# Shaping a minibinder against Protein C10

The target is Protein C10 from Entelegynae, or possibly one domain of it: MSVSPTSILSVERAKASLRDIIAALSLPDHAARITEAKNNAGNDMMMYMQLVFPLATQIQQDVIQNYGFPADREGLLEFTRIIKMLAKENEEIAQMDEDLRSLLIPSMVLPYPQTTSN

The starting binder has 64 residues: MTAKELRDFIKLLEFLLAIYIMYFNPPHNNHHGYSKEEIKAHLKVIKKFKKWIKELKKKLKEME

A model of the two together, with the target as the first chain:
């Protein structure tokens, strides 16, 4: 069966949901918990994925239920897939999705050589 | 850790990796792309996470 992503989530609801997710991640209580988790993870991306990412995805799961998705892992996987499909053909959604990505995934650019002492 | 706890942890890691891969998915549609260093760093994380999940699944089979 072929299902258009806009029949599951309209462009306008996709924008609204992305704004709500970004706003939810910025709420003081949520941001404080995320910051604490980032501090505990340090510069270790494996720890980041275990300590920070679950908190951020739980916040997203809570928001997407207002847009017709289950508030669970499978709901977020489907929501995220649909957003990526819409972003391919809608520049505003693509920009909002990139903004969300930058909040969730830290930069890992290493501009200089590492020290070689030991 | 029980077999059930390990199975639940593996499912969590698979979910987190799936989401990470989708968010990492380079924005080729609307961006100039990532630096070579940034791409390499993300791919290294994905590879390490996949290896970790594989090792945990092997351990789970030994418990069941």
């Amino acid at each position: 069966m072929s299902v258009s992503p806009t029949s599951i989530l309209s462009v306008e609801r996709a924008k609204a949901s992305l704004r709500d997710i970004i706003a939810a991640l910025s709420l003081p209580d949520h941001a404080a918990r995320i910051t604490e988790a980032k501090n505990n993870a340090g510069n270790d991306m494996m720890m980041y994925m275990q300590l920070v990412f679950p908190l951020a995805t739980q916040i997203q799961q809570d928001v997407i239920q207002n847009y017709g998705f289950p508030a669970d892992r499978e709901g977020l996987l489907e929501f995220t897939r649909i957003i990526k499909m819409l972003a391919k053909e809608n520049e505003e959604i693509a920009q909002m999705d990139e903004d969300l990505r930058s909040l969730l995934i830290p930069s890992m650019v290493l501009p200089y050589p590492q020290t070689t002492s030991n | 850790m029980t077999a059930k706890e390990l199975r639940d942890f593996i499912k969590l890691l698979e979910f987190l990796l799936a989401i990470y891969i989708m968010y990492f998915n380079p924005p080729h549609n609307n961006h100039h792309g990532y630096s070579k260093e940034e791409i390499k760093a993300h791919l290294k994380v994905i590879k390490k996470f996949k290896k970790w999940i594989k090792e945990l699944k092997k351990k789970l089979k030994e418990m069941e």

The site is mostly helical. Target Phe53, Leu76 and Leu77 form a hydrophobic surface under binder helix 1, with polar target residues Gln60, Lys84 and Arg101 alongside. Binder helix 2 covers a patch of target methionines, Met45, Met46, Met49 and Met108, and a loop joins the two helices.

All structures are computed, and each verdict on binding is a prediction from the modelled interface, not a measurement. Each step makes mutations in the incumbent, the best binder so far.

## The loop and the methionine patch

What does Asn29Gly do in the binder's loop? The design ranks about the same, and the incumbent stays. Neither asparagine nor the more flexible glycine keeps a steady contact with the target.

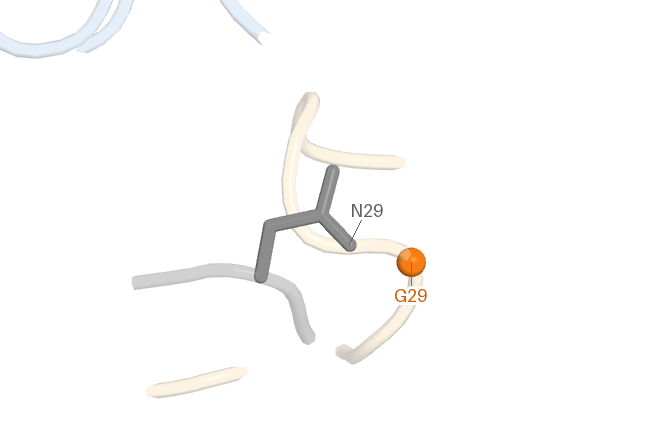
Asn29Gly, with the old binder laid onto the new pose, the old side chain gray and the new orange; target residues, blue elsewhere, are too distant to draw. Dashes in these pictures mark polar contacts in a single prediction; some don't hold up in repeat predictions, and the text doesn't count them.

Does Lys48Arg on helix 2 matter? Predicted binding is essentially unchanged, so lysine stays. Both long, positive side chains rest against target Met46. Binder Glu38 loses touch with target Val109 at no evident cost.

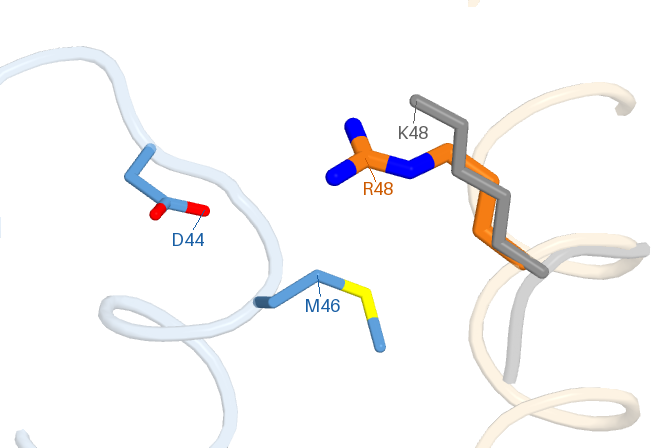
Lys48Arg beside target Asp44 and Met46.

How does Val45Phe, also on helix 2, fare? It ranks higher and becomes the incumbent. Valine touches target Met45 and Met108, whereas phenylalanine meets Met45, Met46 and Met49. Flexible methionines mould well around aromatic rings, so the larger side chain probably fills this patch better. Elsewhere, binder Tyr23 loses contact with target Thr80.

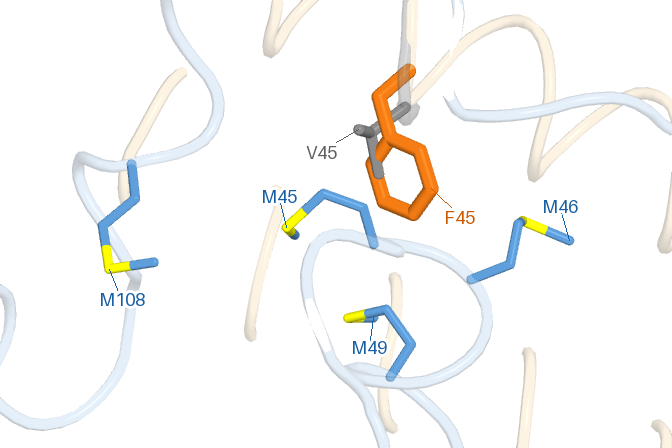
Val45Phe among target Met45, Met46, Met49 and Met108.

## Where the two helices meet the target

What follows from Tyr20Val and Met22Tyr on helix 1, with Tyr34Asp in the loop? The predicted loss is large, and none is kept. Valine retains target Met49 and Phe53 but gives up Met45 and Ile105. Aspartate has no steady contact where tyrosine hydrogen-bonded to target Arg101. Binder position 22 trades target Leu77 and Arg81 for Lys84 and a hydrogen bond to Asp97. The losses seem to outweigh that bond, though no single mutation can be blamed.

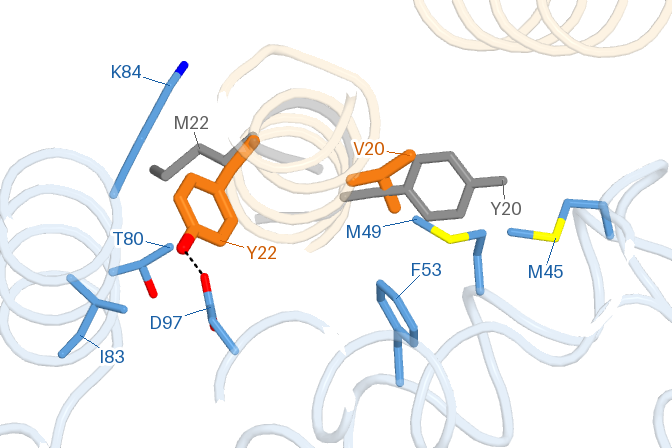
Met22Tyr and Tyr20Val, with target residues including Met49, Phe53, Lys84 and Asp97.

What about Phe24Arg on helix 1 together with Phe45Tyr? The modelled interface deteriorates sharply, and the incumbent stands. Arginine loses the phenylalanine's contact with target Ile105. Tyrosine keeps target Met45 but exchanges Met46 and Met49 for Met108. Both mutations bring polar groups to hydrophobic surfaces, so either could be responsible.

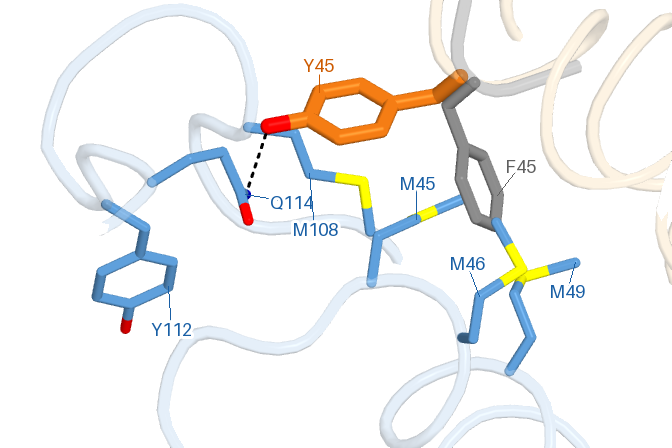
Phe45Tyr with target Met45, Met46, Met49 and Met108.

How do Ile19Tyr and Phe24Thr on helix 1 combine with Glu37Ala on helix 2? They are expected to enhance affinity, and all three carry forward. Tyrosine keeps isoleucine's contacts with target Phe53, Leu76 and Leu77, adds Thr57, Thr80 and Leu104, and hydrogen-bonds to Gln60. Threonine still touches target Ile105, and alanine settles against target Val109. Binder Tyr23 leaves target Leu104, regains Thr80 and forms a hydrogen bond to Asp97. The new ring, which offers both bulk and a polar tip, is a plausible contributor, but this step does not isolate it.

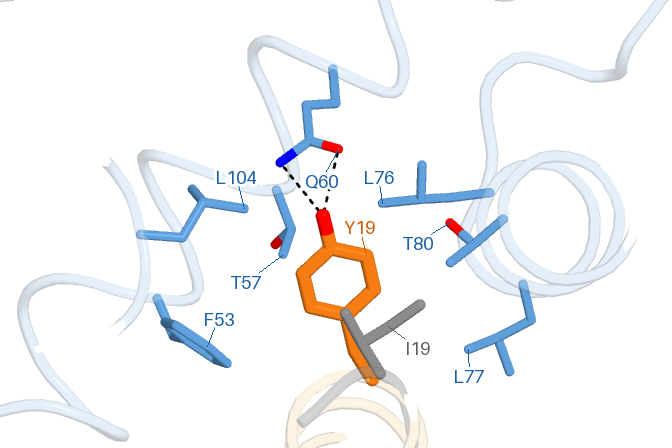
Ile19Tyr with target Phe53, Thr57, Gln60, Leu76, Leu77, Thr80 and Leu104.

## The polar rim and helix 2

What happens with Tyr23Gln on helix 1 and His32Ala in the loop? The ranking hardly moves, and neither is adopted. Glutamine keeps target Ile105 and hydrogen-bonds to Lys84, but lacks tyrosine's broad contact and its bond to Asp97. Where histidine only grazed target Glu98, alanine bonds through the backbone to Arg101. The new hydrogen bonds may offset what is lost.

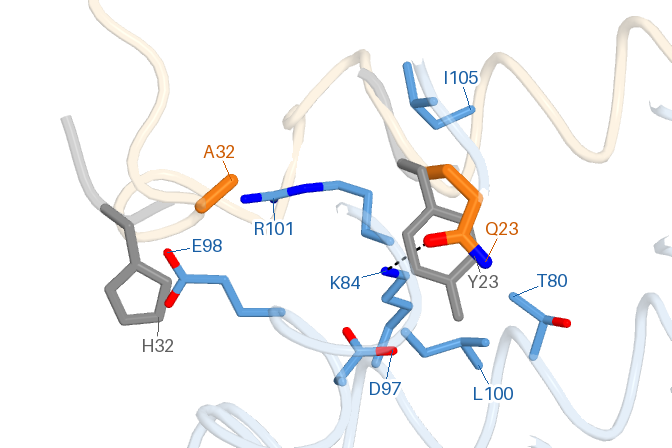
Tyr23Gln and His32Ala near target Lys84, Asp97, Glu98, Arg101 and Ile105.

Where does His32Asn paired with Phe45Tyr rank? Lower, so the incumbent remains. Asparagine gives up only a faint contact with target Glu98, while tyrosine again loses target Met46 and Met49. Although Phe45Tyr has had a companion each time, the repeated pattern suggests that a hydroxyl suits the methionine patch poorly.

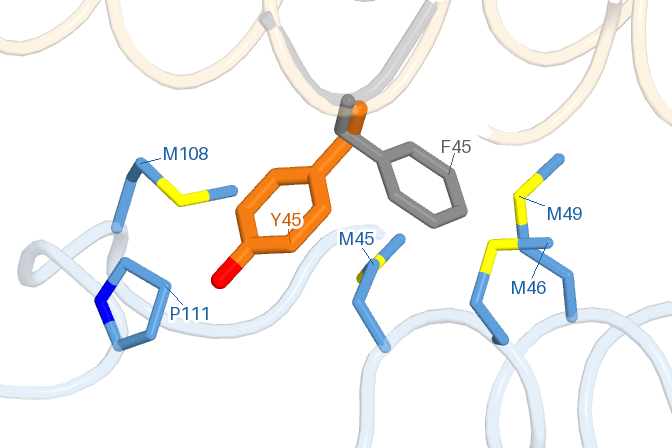
Phe45Tyr with target Met45, Met46, Met49, Met108 and Pro111.

Does the loop mutation Asn25His shift the prediction? Not appreciably, and it is left behind. Neither side chain engages the target steadily.

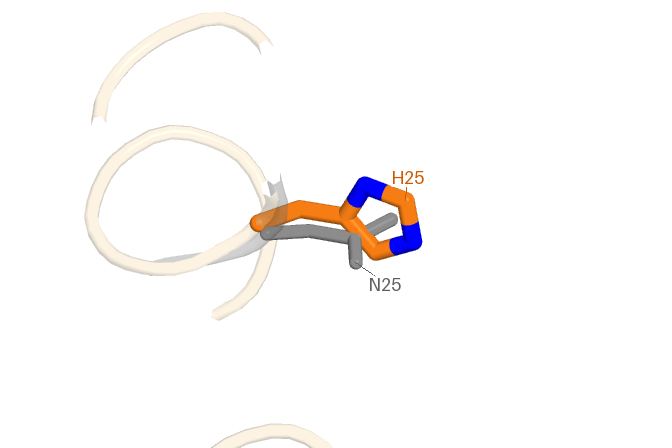
Asn25His, with no target residue near enough to draw.

What does Lys48Arg do in the present incumbent? The two designs rank about level, so lysine stays. Arginine lies more fully against target Met46, which lysine now only brushes, but that contact appears to count for little.

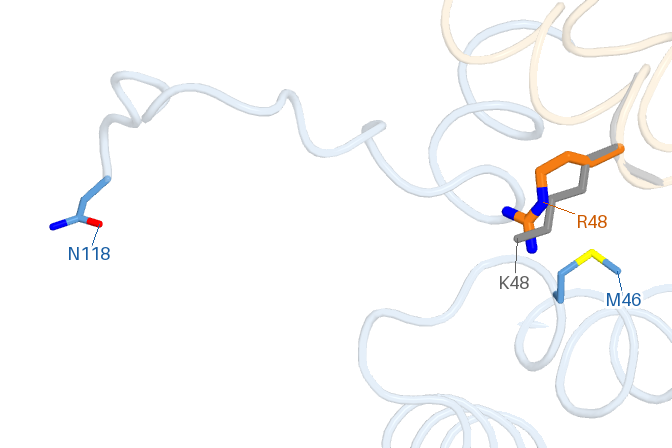
Lys48Arg with target Met46 and Asn118.

## Helix 1 and the adjoining loop

What comes of Tyr19Phe with Glu38Val on helix 2? The pair is predicted to bind worse and is dropped. Phenylalanine preserves most of the ring's contacts but loses target Leu77 and, lacking a hydroxyl, the bond to Gln60. Valine loses glutamate's contact with target Val109 and only skims Leu110. The result fits a useful role for the hydrogen bond, although the helix 2 mutation may share the blame.

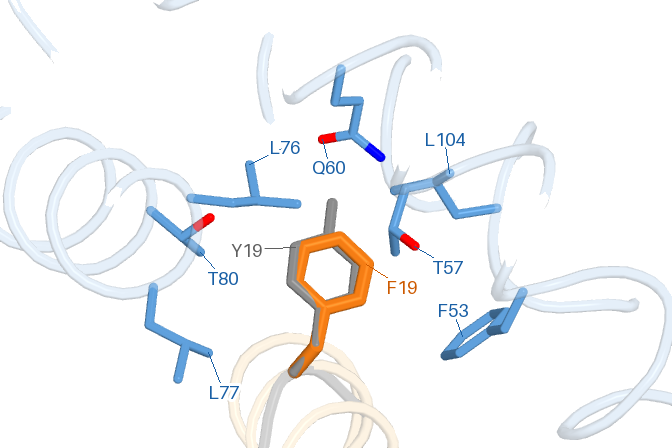
Tyr19Phe among target residues including Phe53, Gln60, Leu76 and Leu77.

And Tyr20Phe with His28Asp in the loop? This is a predicted gain, giving a new incumbent. Phenylalanine keeps target Met45, Met49, Phe53 and Ile105 and adds Met108, nonpolar surroundings that plausibly prefer a ring without a hydroxyl. Aspartate comes just within reach of the positive target Lys88, where histidine had no steady partner. Binder His31 also gains target Ala94 and a hydrogen bond to Asp97, while binder Tyr34 loses its bond to target Arg101. The credit could belong to either mutation or both.

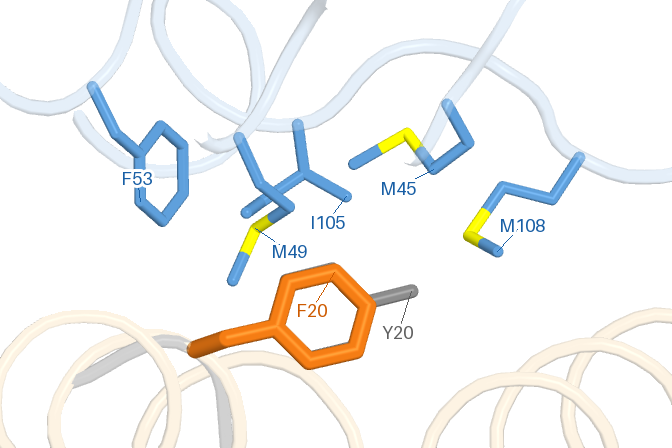
Tyr20Phe with target Met45, Met49, Phe53, Ile105 and Met108.

What is the effect of Pro27Ile in the loop and Glu62Lys on helix 2? They are expected to reduce affinity and are not kept. Neither position has a steady target contact before or after, so direct contacts do not explain it. Binder Phe20 loses target Met108, however, and binder His31 loses target Ala94 and its bond to Asp97. Proline's rigidity may help position the loop.

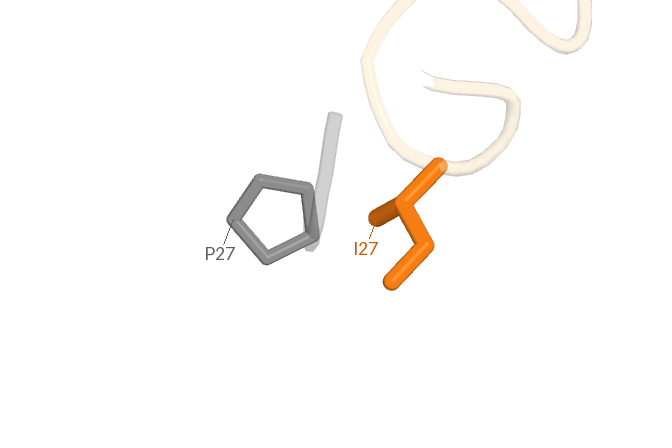
Pro27Ile, with the old binder laid onto the new pose and no target residue close enough to show.

How does Tyr23Leu fare alongside Lys48Arg? The modelled interface deteriorates, and the incumbent holds. Leucine touches target Leu104 and Ile105 but gives up Thr80, Lys84, Arg101 and the bond to Asp97. Binder His31 also parts from target Ala94 and Asp97, while arginine makes only glancing contact with target Met46.

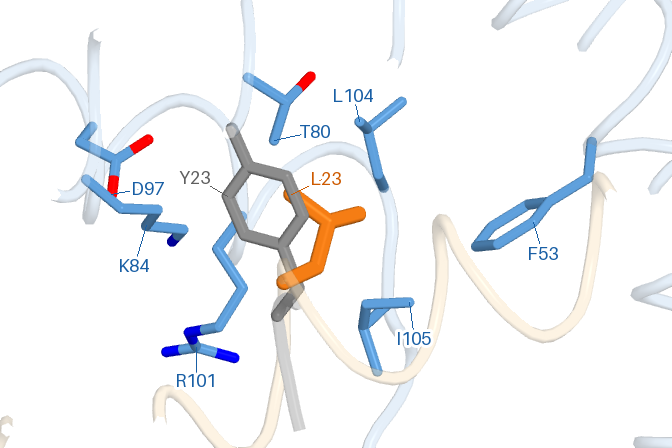
Tyr23Leu with target Thr80, Lys84, Asp97, Arg101, Leu104 and Ile105.

What does Tyr23Leu do alone? It too ranks lower, so tyrosine stays. Leucine meets target Arg101, Leu104 and Ile105 and makes a backbone hydrogen bond to Lys84, but the bond to Asp97 is gone. Since glutamine was tolerated here, albeit with His32Ala, this position probably favors a side chain able to hydrogen-bond with the target's charged rim.

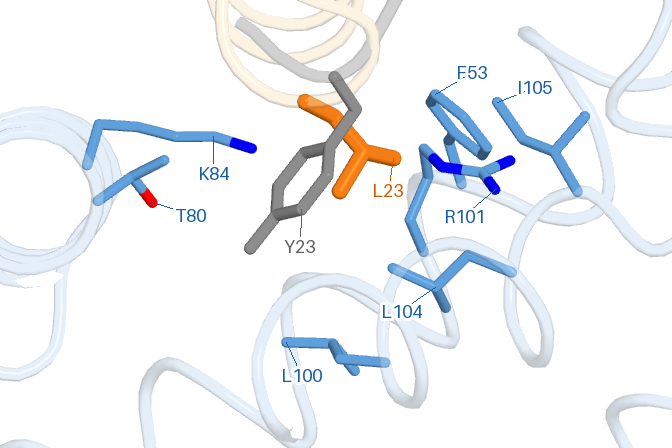
Tyr23Leu with target Thr80, Lys84, Leu100, Arg101, Leu104 and Ile105.

What results from Phe15Asp and Ala18Tyr on helix 1, with Asn29Gln in the loop? The design ranks far lower and is discarded. Its placement is too uncertain for new contacts to be read. In the incumbent, binder Phe15 lies against target Thr57, Arg73, Leu76 and Leu77, and binder Ala18 touches that same Leu77. Binder Asn29 by now contacts target Lys88 and bonds to the backbone of Lys84. A buried charge, crowding by tyrosine or a disturbed loop could each contribute.

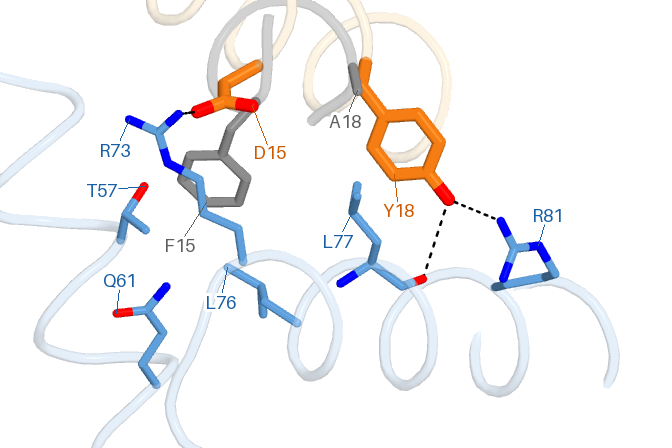
Phe15Asp and Ala18Tyr with target Thr57, Gln61, Arg73, Leu76, Leu77 and Arg81.

## The whole interface

The best design carries Ile19Tyr, Tyr20Phe, Phe24Thr, His28Asp, Glu37Ala and Val45Phe. It ranks far higher than the start, and its interface is predicted with confidence.

Its sequence is: MTAKELRDFIKLLEFLLAYFIMYTNPPDNNHHGYSKAEIKAHLKFIKKFKKWIKELKKKLKEME

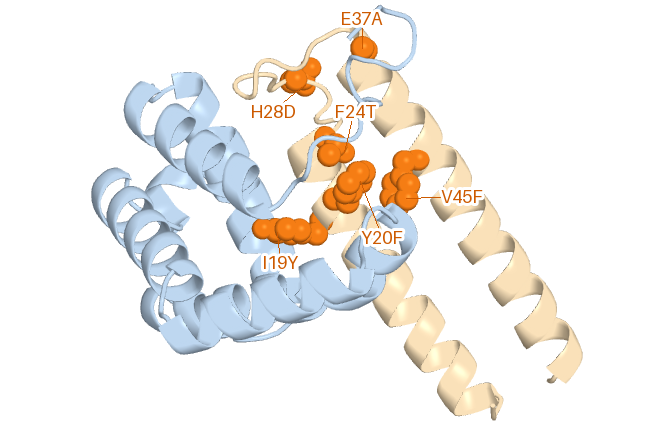
The final complex, with the target pale blue, the binder pale orange and side chains that differ from the start as orange spheres.

The predictions favor aromatic side chains matched to their surroundings. Among the target's methionines they prefer phenylalanine at binder positions 45 and 20, with binder Phe49 and Trp52 completing the cover. Only the gain at 45 is isolated by a single mutation. At binder position 19 they prefer tyrosine, whose hydroxyl has a partner in target Gln60, while binder Phe15 covers target Leu76 and Leu77.

At the charged rim, they favor a hydrogen-bonding side chain such as tyrosine at binder position 23, and a loop that presents binder Asn29, His31 and His32 to target Lys84, Asp97 and Glu98. Arginine at binder position 48 offers no predicted advantage over lysine.

The clearest thing to avoid in the binder is leucine at 23. Combined mutations also argue against tyrosine at 45, a small side chain at 20, charge at 15, 24 or 34, and replacing Pro27.